A binder for this site on the VapC9 PIN-like domain-containing protein has to satisfy a mixed surface. Leucine and valine side chains on the target's helices offer nonpolar contact, but aspartates, arginines and a loop with exposed polar groups lie right beside them. Covering the greasy parts means also pairing those polar groups or leaving them access to water.

Target sequence: MGTDQLQADRMVGVLVDACGWASLVDAGVNLDIALSEVVGEAKLKITGGVKKELDRLSESRSGLLLDLLYSRSEIIEDENGHTDDALLSISAKMSWPVLTVDRGLKRRLVSEGCSYIEVTSGSTLRLVGP

Starting minibinder, 74 residues: QDLLELLREQPDAFARRQAGEWRRARRRGDRRGLREILSAVYAVTSSPADYDAFVRALVRNTGDPLPYQLANEQ

Structure prediction before any mutation:
């Protein structure tokens, strides 16, 4: 039967912005546990723009911990020069939620029919749709 | 990828890479930075056993028992 194909098609991409990664670390969540509760099996996606932001931030502390994030993620190309615009475009096209703490980006996502994931109290995640 | 594999299979080697940052944060009294090191590793580990192994390795490689205290406060 086509269970493997259906599971691959149902694996959700989750876009992560730089502030979203920081909020995960601050909250002390485990990615596998927390993501499974809101979207099931998920693949983290990092745009080139977000990676550049994370690399810049790592100049003030060890980059090894960010390299662990990159190892858990797929780096995807984006054609947009503005990081938030790229996240919105990809989220809308792929139906992938964006993990973010940025209230402006959250509002733009919802207005475009997209979803976001936020860190809540108690070291948990919440999926917020349109 | 090799870094996640290093963390899982050679926690002492991985902890040695973190020991310098740990000691610098410790000298500065930067408790948030200390918690960030532990939380980032916890975020990406695949099992509690792998996380525990890292914490023990960090204590071994820094000589600082504080990781035990901070990990228990989670």
């Amino acid at each position: 039967m086509g269970t493997d194909q259906l599971q691959a098609d149902r694996m959700v991409g989750v876009l992560v912005d730089a502030c979203g990664w920081a909020s995960l670390v601050d909250a002390g969540v485990n990615l596998d546990i927390a993501l499974s509760e809101v979207v099931g099996e998920a693949k983290l996606k990092i745009t080139g723009g977000v990676k550049k932001e994370l690399d810049r931030l790592s100049e003030s502390r060890s980059g090894l911990l960010l390299d662990l994030l990159y190892s858990r993620s797929e780096i995807i190309e984006d054609e947009n020069g503005h990081t938030d615009d790229a996240l919105l475009s990809i989220s809308a096209k792929m139906s992938w939620p964006v993990l973010t703490v940025d209230r402006g980006l959250k509002r733009r996502l919802v207005s475009e029919g997209c979803s976001y994931i936020e860190v809540t109290s108690g070291s948990t995640l919440r999926l917020v749709g349109p | 990828q090799d870094l996640l594999e290093l963390l899982r299979e050679q926690p002492d080697a991985f902890a040695r890479r973190q020991a310098g940052e740990w000691r610098r944060a410790r000298r500065r009294g930067d408790r948030r930075g200390l918690r960030e090191i532990l939380s980032a590793v916890y975020a990406v580990t695949s099992s509690p056993a792998d996380y525990d192994a890292f914490v023990r390795a960090l204590v071994r490689n820094t000589g600082d028992p504080l990781p035990y205290q901070l990990a228990n406060e989670q």

All structures here are computed, as is every verdict on whether a substitution strengthens binding, weakens it or leaves it alone. Each design is built on, and compared with, the best one so far, which I call the baseline.

In the starting model, the binder's third helix lies across target Val25, Leu65 and Leu68, and its far end meets the target loop running from Gly28 to Asn30. The binder's first helix sits by target Asp67, Ser71 and Arg72, and its second by target Ser62, Leu64 and Leu68.

The first design is A40N, and predicted affinity decreases. Binder Ala40, in the third helix, rests its methyl group against target Val25 and Leu65. With asparagine there, the model cannot place the binder reliably, so there are no new contacts to inspect. A likely reason is that a larger, polar amide gives up water only to face two hydrocarbon side chains that cannot hydrogen bond with it.

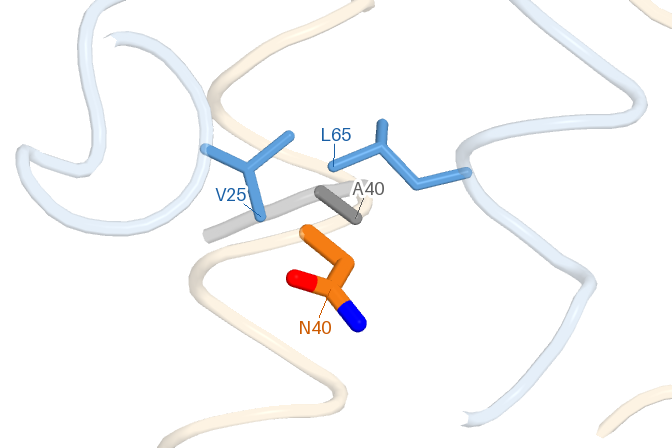
A40N beside target Val25 and Leu65, with the old side chain in gray, the new one in orange and target residues in blue, as in all the close-ups. Dashes in these pictures mark polar contacts in a single prediction; the description keeps to bonds found in a majority of the models.

Combining L4H, V44G and T45Q lowers predicted affinity. In the baseline, binder Leu4 in the first helix leans on target Ser71 and Arg72. Binder Val44 touches target Leu68 and Arg72 and hydrogen bonds to that arginine through its backbone, while binder Thr45, in the following loop, uses its backbone to bond to target Asn30. The variant's binding mode is uncertain. Glycine removes a nonpolar side chain and may loosen the helix end, but the three effects cannot be separated.

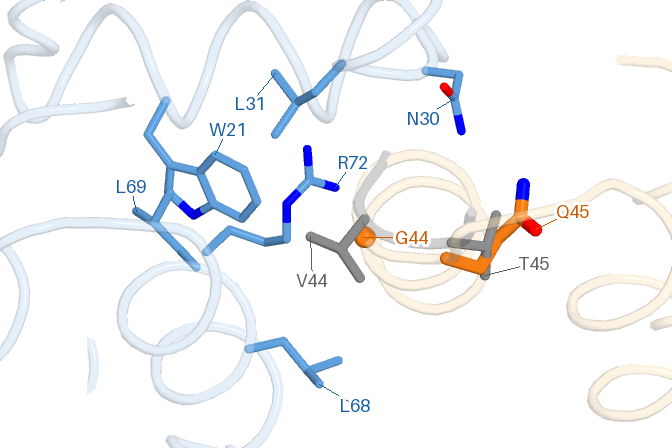
V44G and T45Q overlaid on the baseline's pose, with target Trp21, Asn30, Leu31, Leu68, Leu69 and Arg72.

With L4F alone, predicted affinity decreases. Phenylalanine keeps the position hydrophobic, yet the leucine's fit against target Ser71 and Arg72 gives way to a complex that cannot be modelled with confidence. Hydrophobicity is evidently not enough, and a broad, rigid ring may not fit where the branched leucine does.

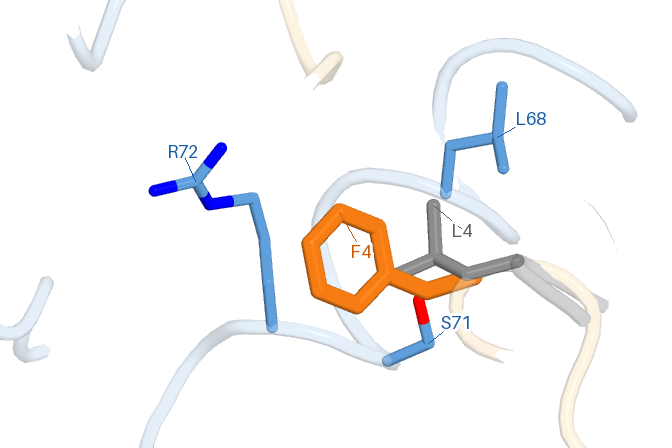
L4F with target Leu68, Ser71 and Arg72.

Next come Q1E, R32K and A40L together, and predicted affinity falls. Binder Gln1 normally touches target Ser71, binder Arg32 forms a salt bridge with target Asp26, and binder Ala40 meets target Val25 and Leu65. No dependable arrangement emerges for the variant. Leucine suits the nonpolar surroundings of position 40, so crowding is a possible explanation that would also fit the asparagine result. The added charge at position 1 or the altered salt bridge partner could also be responsible.

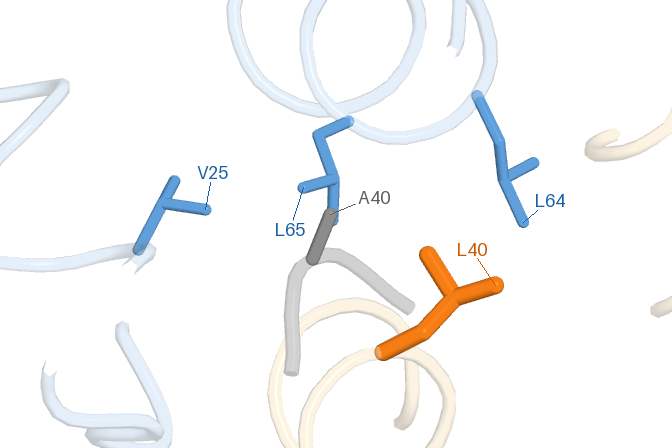
A40L with target Val25, Leu64 and Leu65.

L4R gives a decrease in predicted affinity. The substitution puts a long, positive side chain where leucine lay against target Ser71 and Arg72, and the binder's placement becomes unclear. Repulsion from that arginine is plausible, but neutral phenylalanine also fares poorly here, so the shared explanation may be the loss of leucine's particular shape.

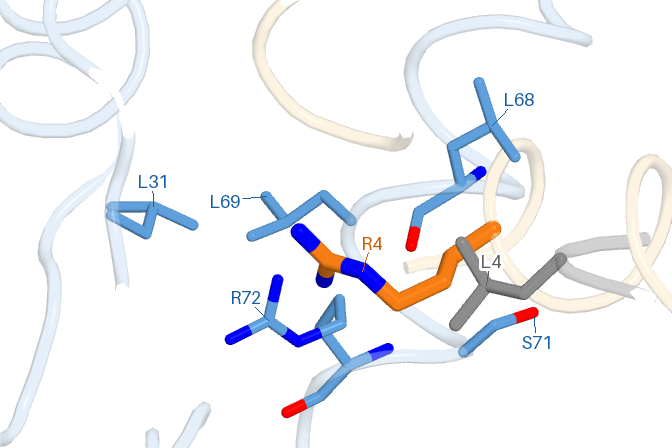
L4R overlaid on the baseline's pose, with target Leu31, Leu68, Leu69, Ser71 and Arg72.

When L4R is combined with V44N and S46N, predicted affinity is lower than the baseline's. Besides replacing binder Leu4, this puts a polar amide where binder Val44 met target Leu68 and Arg72, and changes binder Ser46, a loop residue that only grazes target Asp32. The model again settles on no trustworthy complex. Since L4R is unfavorable by itself, all we learn about the asparagines is that they do not rescue it.

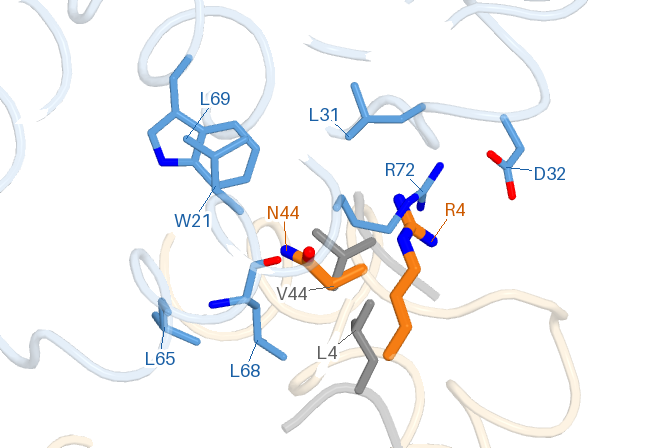
V44N and L4R overlaid on the baseline's pose, with target Trp21, Leu31, Asp32, Leu65, Leu68, Leu69 and Arg72.

For S39R, predicted affinity increases by a large margin. Binder Ser39, in the third helix, reaches only target Val25. Arginine keeps that contact, extends along target Asp26 and Gly28, and hydrogen bonds to the backbone of Asp26. The gain probably comes from using both parts of the side chain: the hydrocarbon stem covers surface that serine could not reach, and the positive tip donates a hydrogen bond next to an acidic residue. This design becomes the baseline.

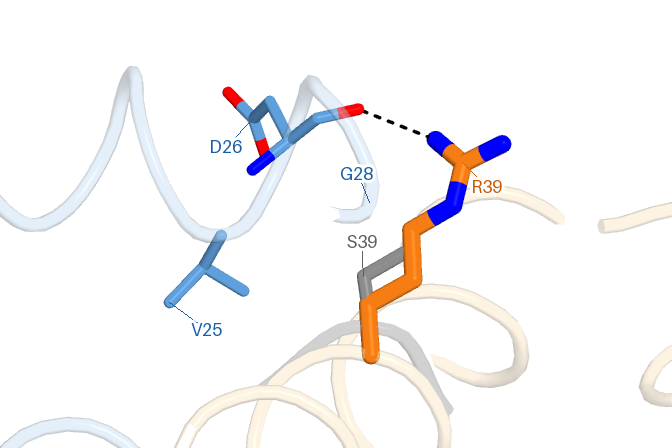
S39R with target Val25, Asp26 and Gly28.

On that background, A43M decreases predicted affinity. Binder Ala43 touches target Trp21 and shares a backbone-to-backbone hydrogen bond with target Leu31. Methionine retains both and adds contact with target Leu24 and Val25, but other things move. Binder Gln1 gains hydrogen bonds to target Ser71, and binder Arg39 swaps its packing against target Val25 for a bond to that residue's backbone. Binder Arg32 loses its salt bridge with target Asp26, and binder Glu36 moves away from the same aspartate. My inference is that the extra bulk shifts the helix, at a cost the new contacts do not repay.

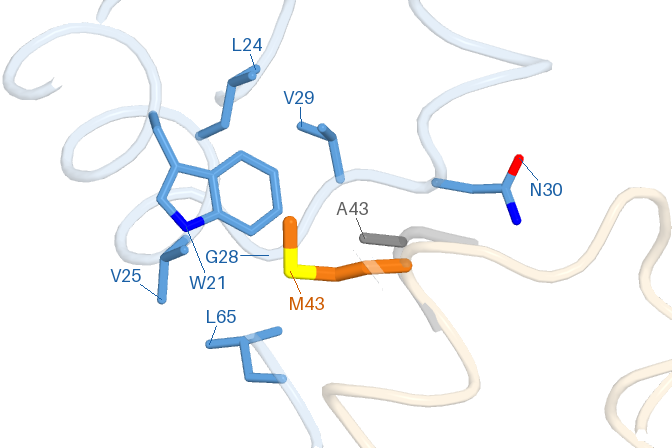
A43M with target Trp21, Leu24, Val25, Gly28, Val29, Asn30 and Leu65.

E36D shortens an acidic side chain in the third helix, and predicted affinity decreases. Both glutamate and aspartate form a salt bridge with target Arg61 while sitting near the like charge of target Asp26, so the contacts do not explain the result. Aspartate's weaker preference for helices may contribute.

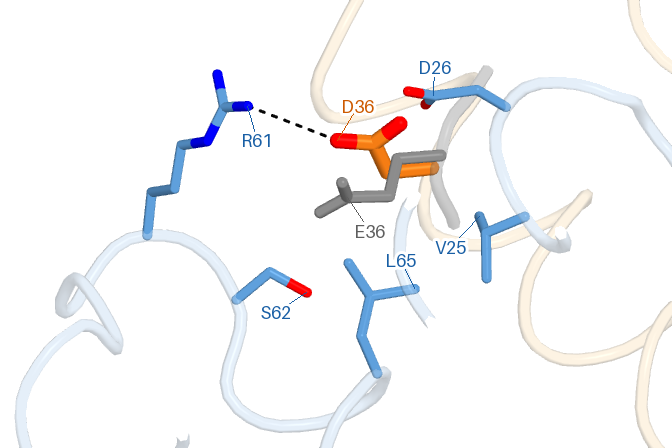
E36D with target Val25, Asp26, Arg61, Ser62 and Leu65.

After E21S, predicted affinity goes down. Binder Glu21 reaches from the second helix to touch target Ser62 and hydrogen bond with it. Serine, apparently too short to cross that gap, makes no lasting contact with the target. The salt bridge between binder Arg32 and target Asp26 also disappears, so the effect may extend beyond the substituted position.

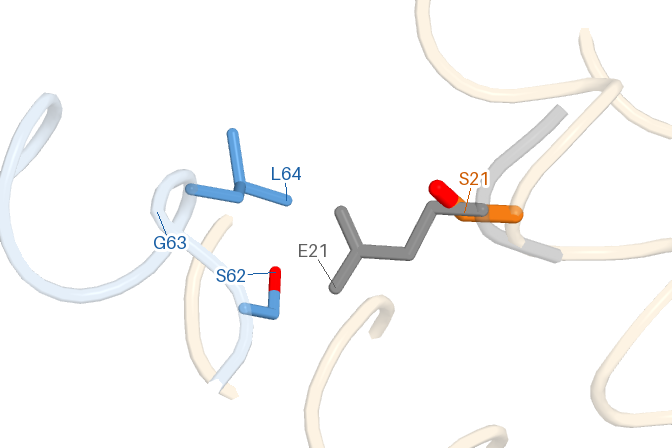
E21S with target Ser62, Gly63 and Leu64.

Q18S, T45V and P48L together increase predicted affinity. Binder Gln18, in the second helix, lay against target Leu64, which serine only brushes. Binder Val45 keeps the backbone hydrogen bond that threonine made to target Asn30, and neither proline nor leucine at position 48, in the fourth helix, engages the target consistently. Nothing in these contacts accounts for the gain. It might reflect a change in the binder's own structure, and no single substitution can be credited. All three carry forward into the new baseline.

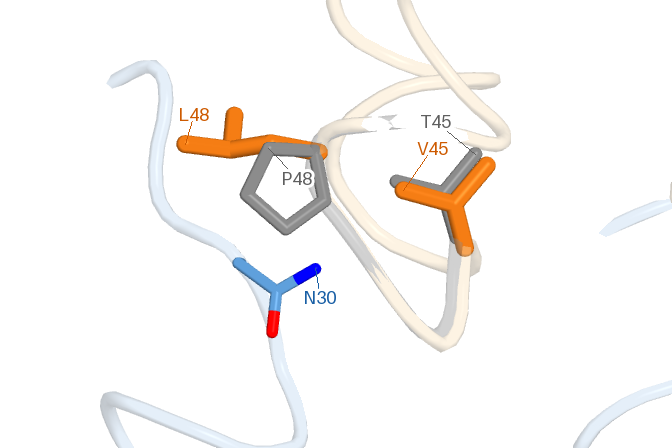
T45V and P48L with target Asn30.

V44Y brings a large decrease in predicted affinity. Binder Val44 sits against target Leu68 and Arg72 at the end of the third helix. Tyrosine keeps these neighbors, adds target Leu31 and Leu69, and hydrogen bonds to target Trp21. Meanwhile binder Glu36 picks up contacts with target Arg61 and Ser62, and binder Arg39 no longer lies against target Val25. As with Met43, the larger side chain seems to make room for itself by reseating the helix, a reminder that more contacts need not mean a better fit.

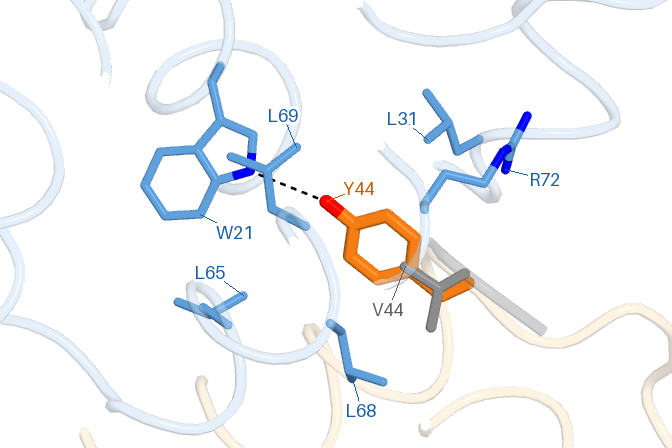
V44Y with target Trp21, Leu31, Leu65, Leu68, Leu69 and Arg72.

With V45P, predicted affinity decreases sharply. Threonine and valine at this loop position both bond to target Asn30 through the main chain, whereas the proline variant has no well-defined docking. Proline lacks a backbone NH and restricts the chain's geometry, and either property could disrupt that hydrogen bond.

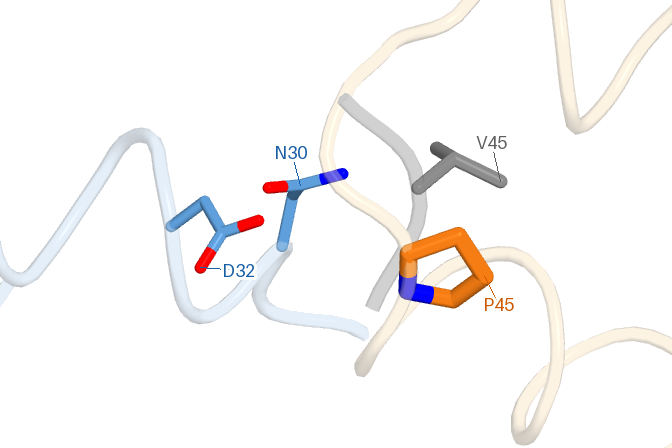
V45P with target Asn30 and Asp32.

The Y42R design shows a large drop in predicted affinity. Binder Tyr42, in the third helix, lies along target Gly28, Val29 and Asn30, with a hydrogen bond from its backbone to Asn30. Arginine leaves the position of the binder in doubt. A flat ring probably rests well on this stretch of loop, and a flexible, charged chain may be unable to hold it the same way.

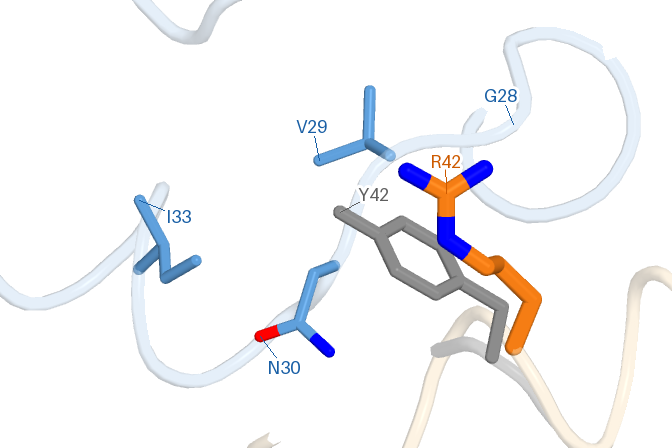
Y42R with target Gly28, Val29, Asn30 and Ile33.

S18Y revisits the second helix, and predicted affinity increases. Where serine scarcely reached target Leu64, tyrosine lies against both Leu64 and Asp67 and hydrogen bonds to the aspartate. That looks well matched to a mixed patch, with a ring for the leucine and a hydroxyl for the carboxylate. Tyr18 joins the baseline.

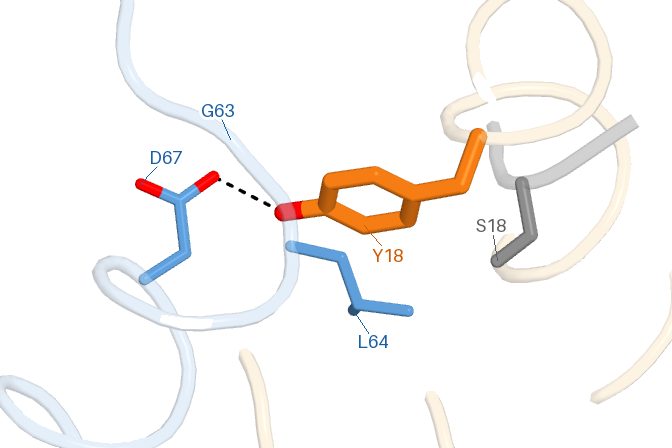
S18Y with target Gly63, Leu64 and Asp67.

Making L3F decreases predicted affinity substantially. Binder Leu3, in the first helix, touches target Asp67 and Leu68. Phenylalanine stays next to Asp67 and gains a backbone hydrogen bond to target Ser71, but loses Leu68. The ring appears unable to reproduce the leucine-to-leucine fit, and an exposed hydrogen bond may be poor compensation.

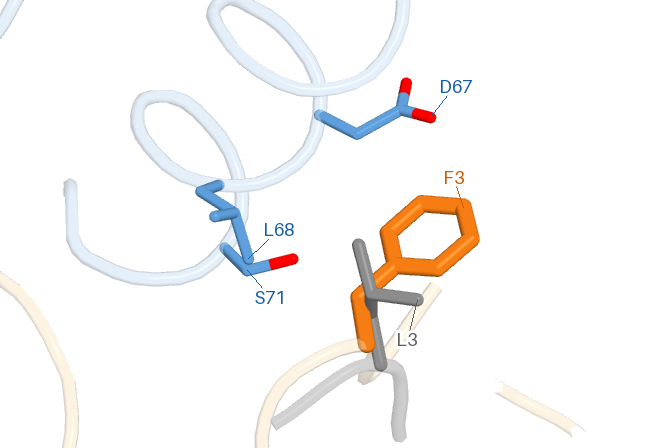
L3F with target Asp67, Leu68 and Ser71.

Y42H leaves predicted affinity essentially unchanged. Histidine preserves both the contact with target Asn30 and the backbone hydrogen bond to it. It gives up tyrosine's packing against target Gly28 and Val29 but hydrogen bonds to the Gly28 backbone, a trade that seems to balance. Set beside the arginine result, this suggests that a ring matters more than tyrosine specifically. The baseline keeps Tyr42.

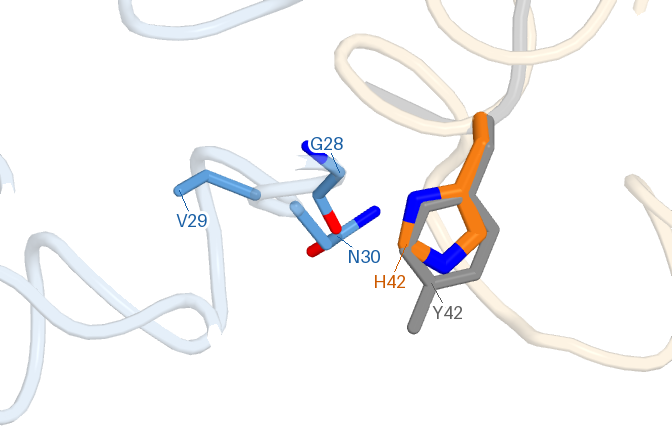
Y42H with target Gly28, Val29 and Asn30.

The best design overall is therefore the one reached with S18Y, which differs from the start by Q18Y, S39R, T45V and P48L. Its predicted affinity is much higher than the starting binder's, and its interface is modelled confidently. In that model, binder Arg39 also forms a salt bridge with target Asp26, and binder Arg17 forms one with target Asp67.

Final sequence: QDLLELLREQPDAFARRYAGEWRRARRRGDRRGLREILRAVYAVVSSLADYDAFVRALVRNTGDPLPYQLANEQ

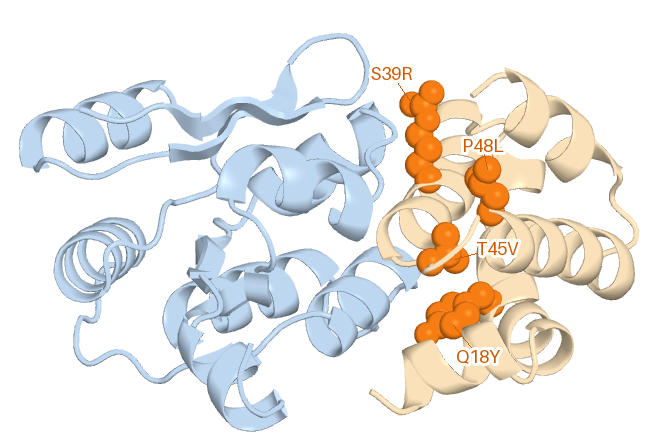
The whole final complex, with the target in pale blue, the binder in pale orange and side chains that differ from the start as orange spheres.

For this target, the predictions favor compact nonpolar side chains at the center of the interface. On the binder, that means Ala40 against target Val25 and Leu65, Ala43 close to the backbone of target Leu31, and Val44 against target Trp21 and Leu68. Leucines are preferred at binder positions 3 and 4, along the target helix from Asp67 to Arg72. Binder Phe14 and Ile37 complete the cover of target Leu64, though neither is varied here.

Around the edge, the predictions favor side chains long enough to reach a polar partner: binder Arg39 for target Asp26, binder Tyr18 for target Leu64 and Asp67, and glutamates at binder positions 21 and 36. The target loop around Asn30 is best met by a ring, tyrosine or histidine, at position 42 and by a backbone able to hydrogen bond at position 45. The choices to avoid, by these predictions, are extra bulk at positions 40, 43 and 44, phenylalanine at 3 or 4, arginine at 4 or 42, shortening either of those glutamates, and proline at 45.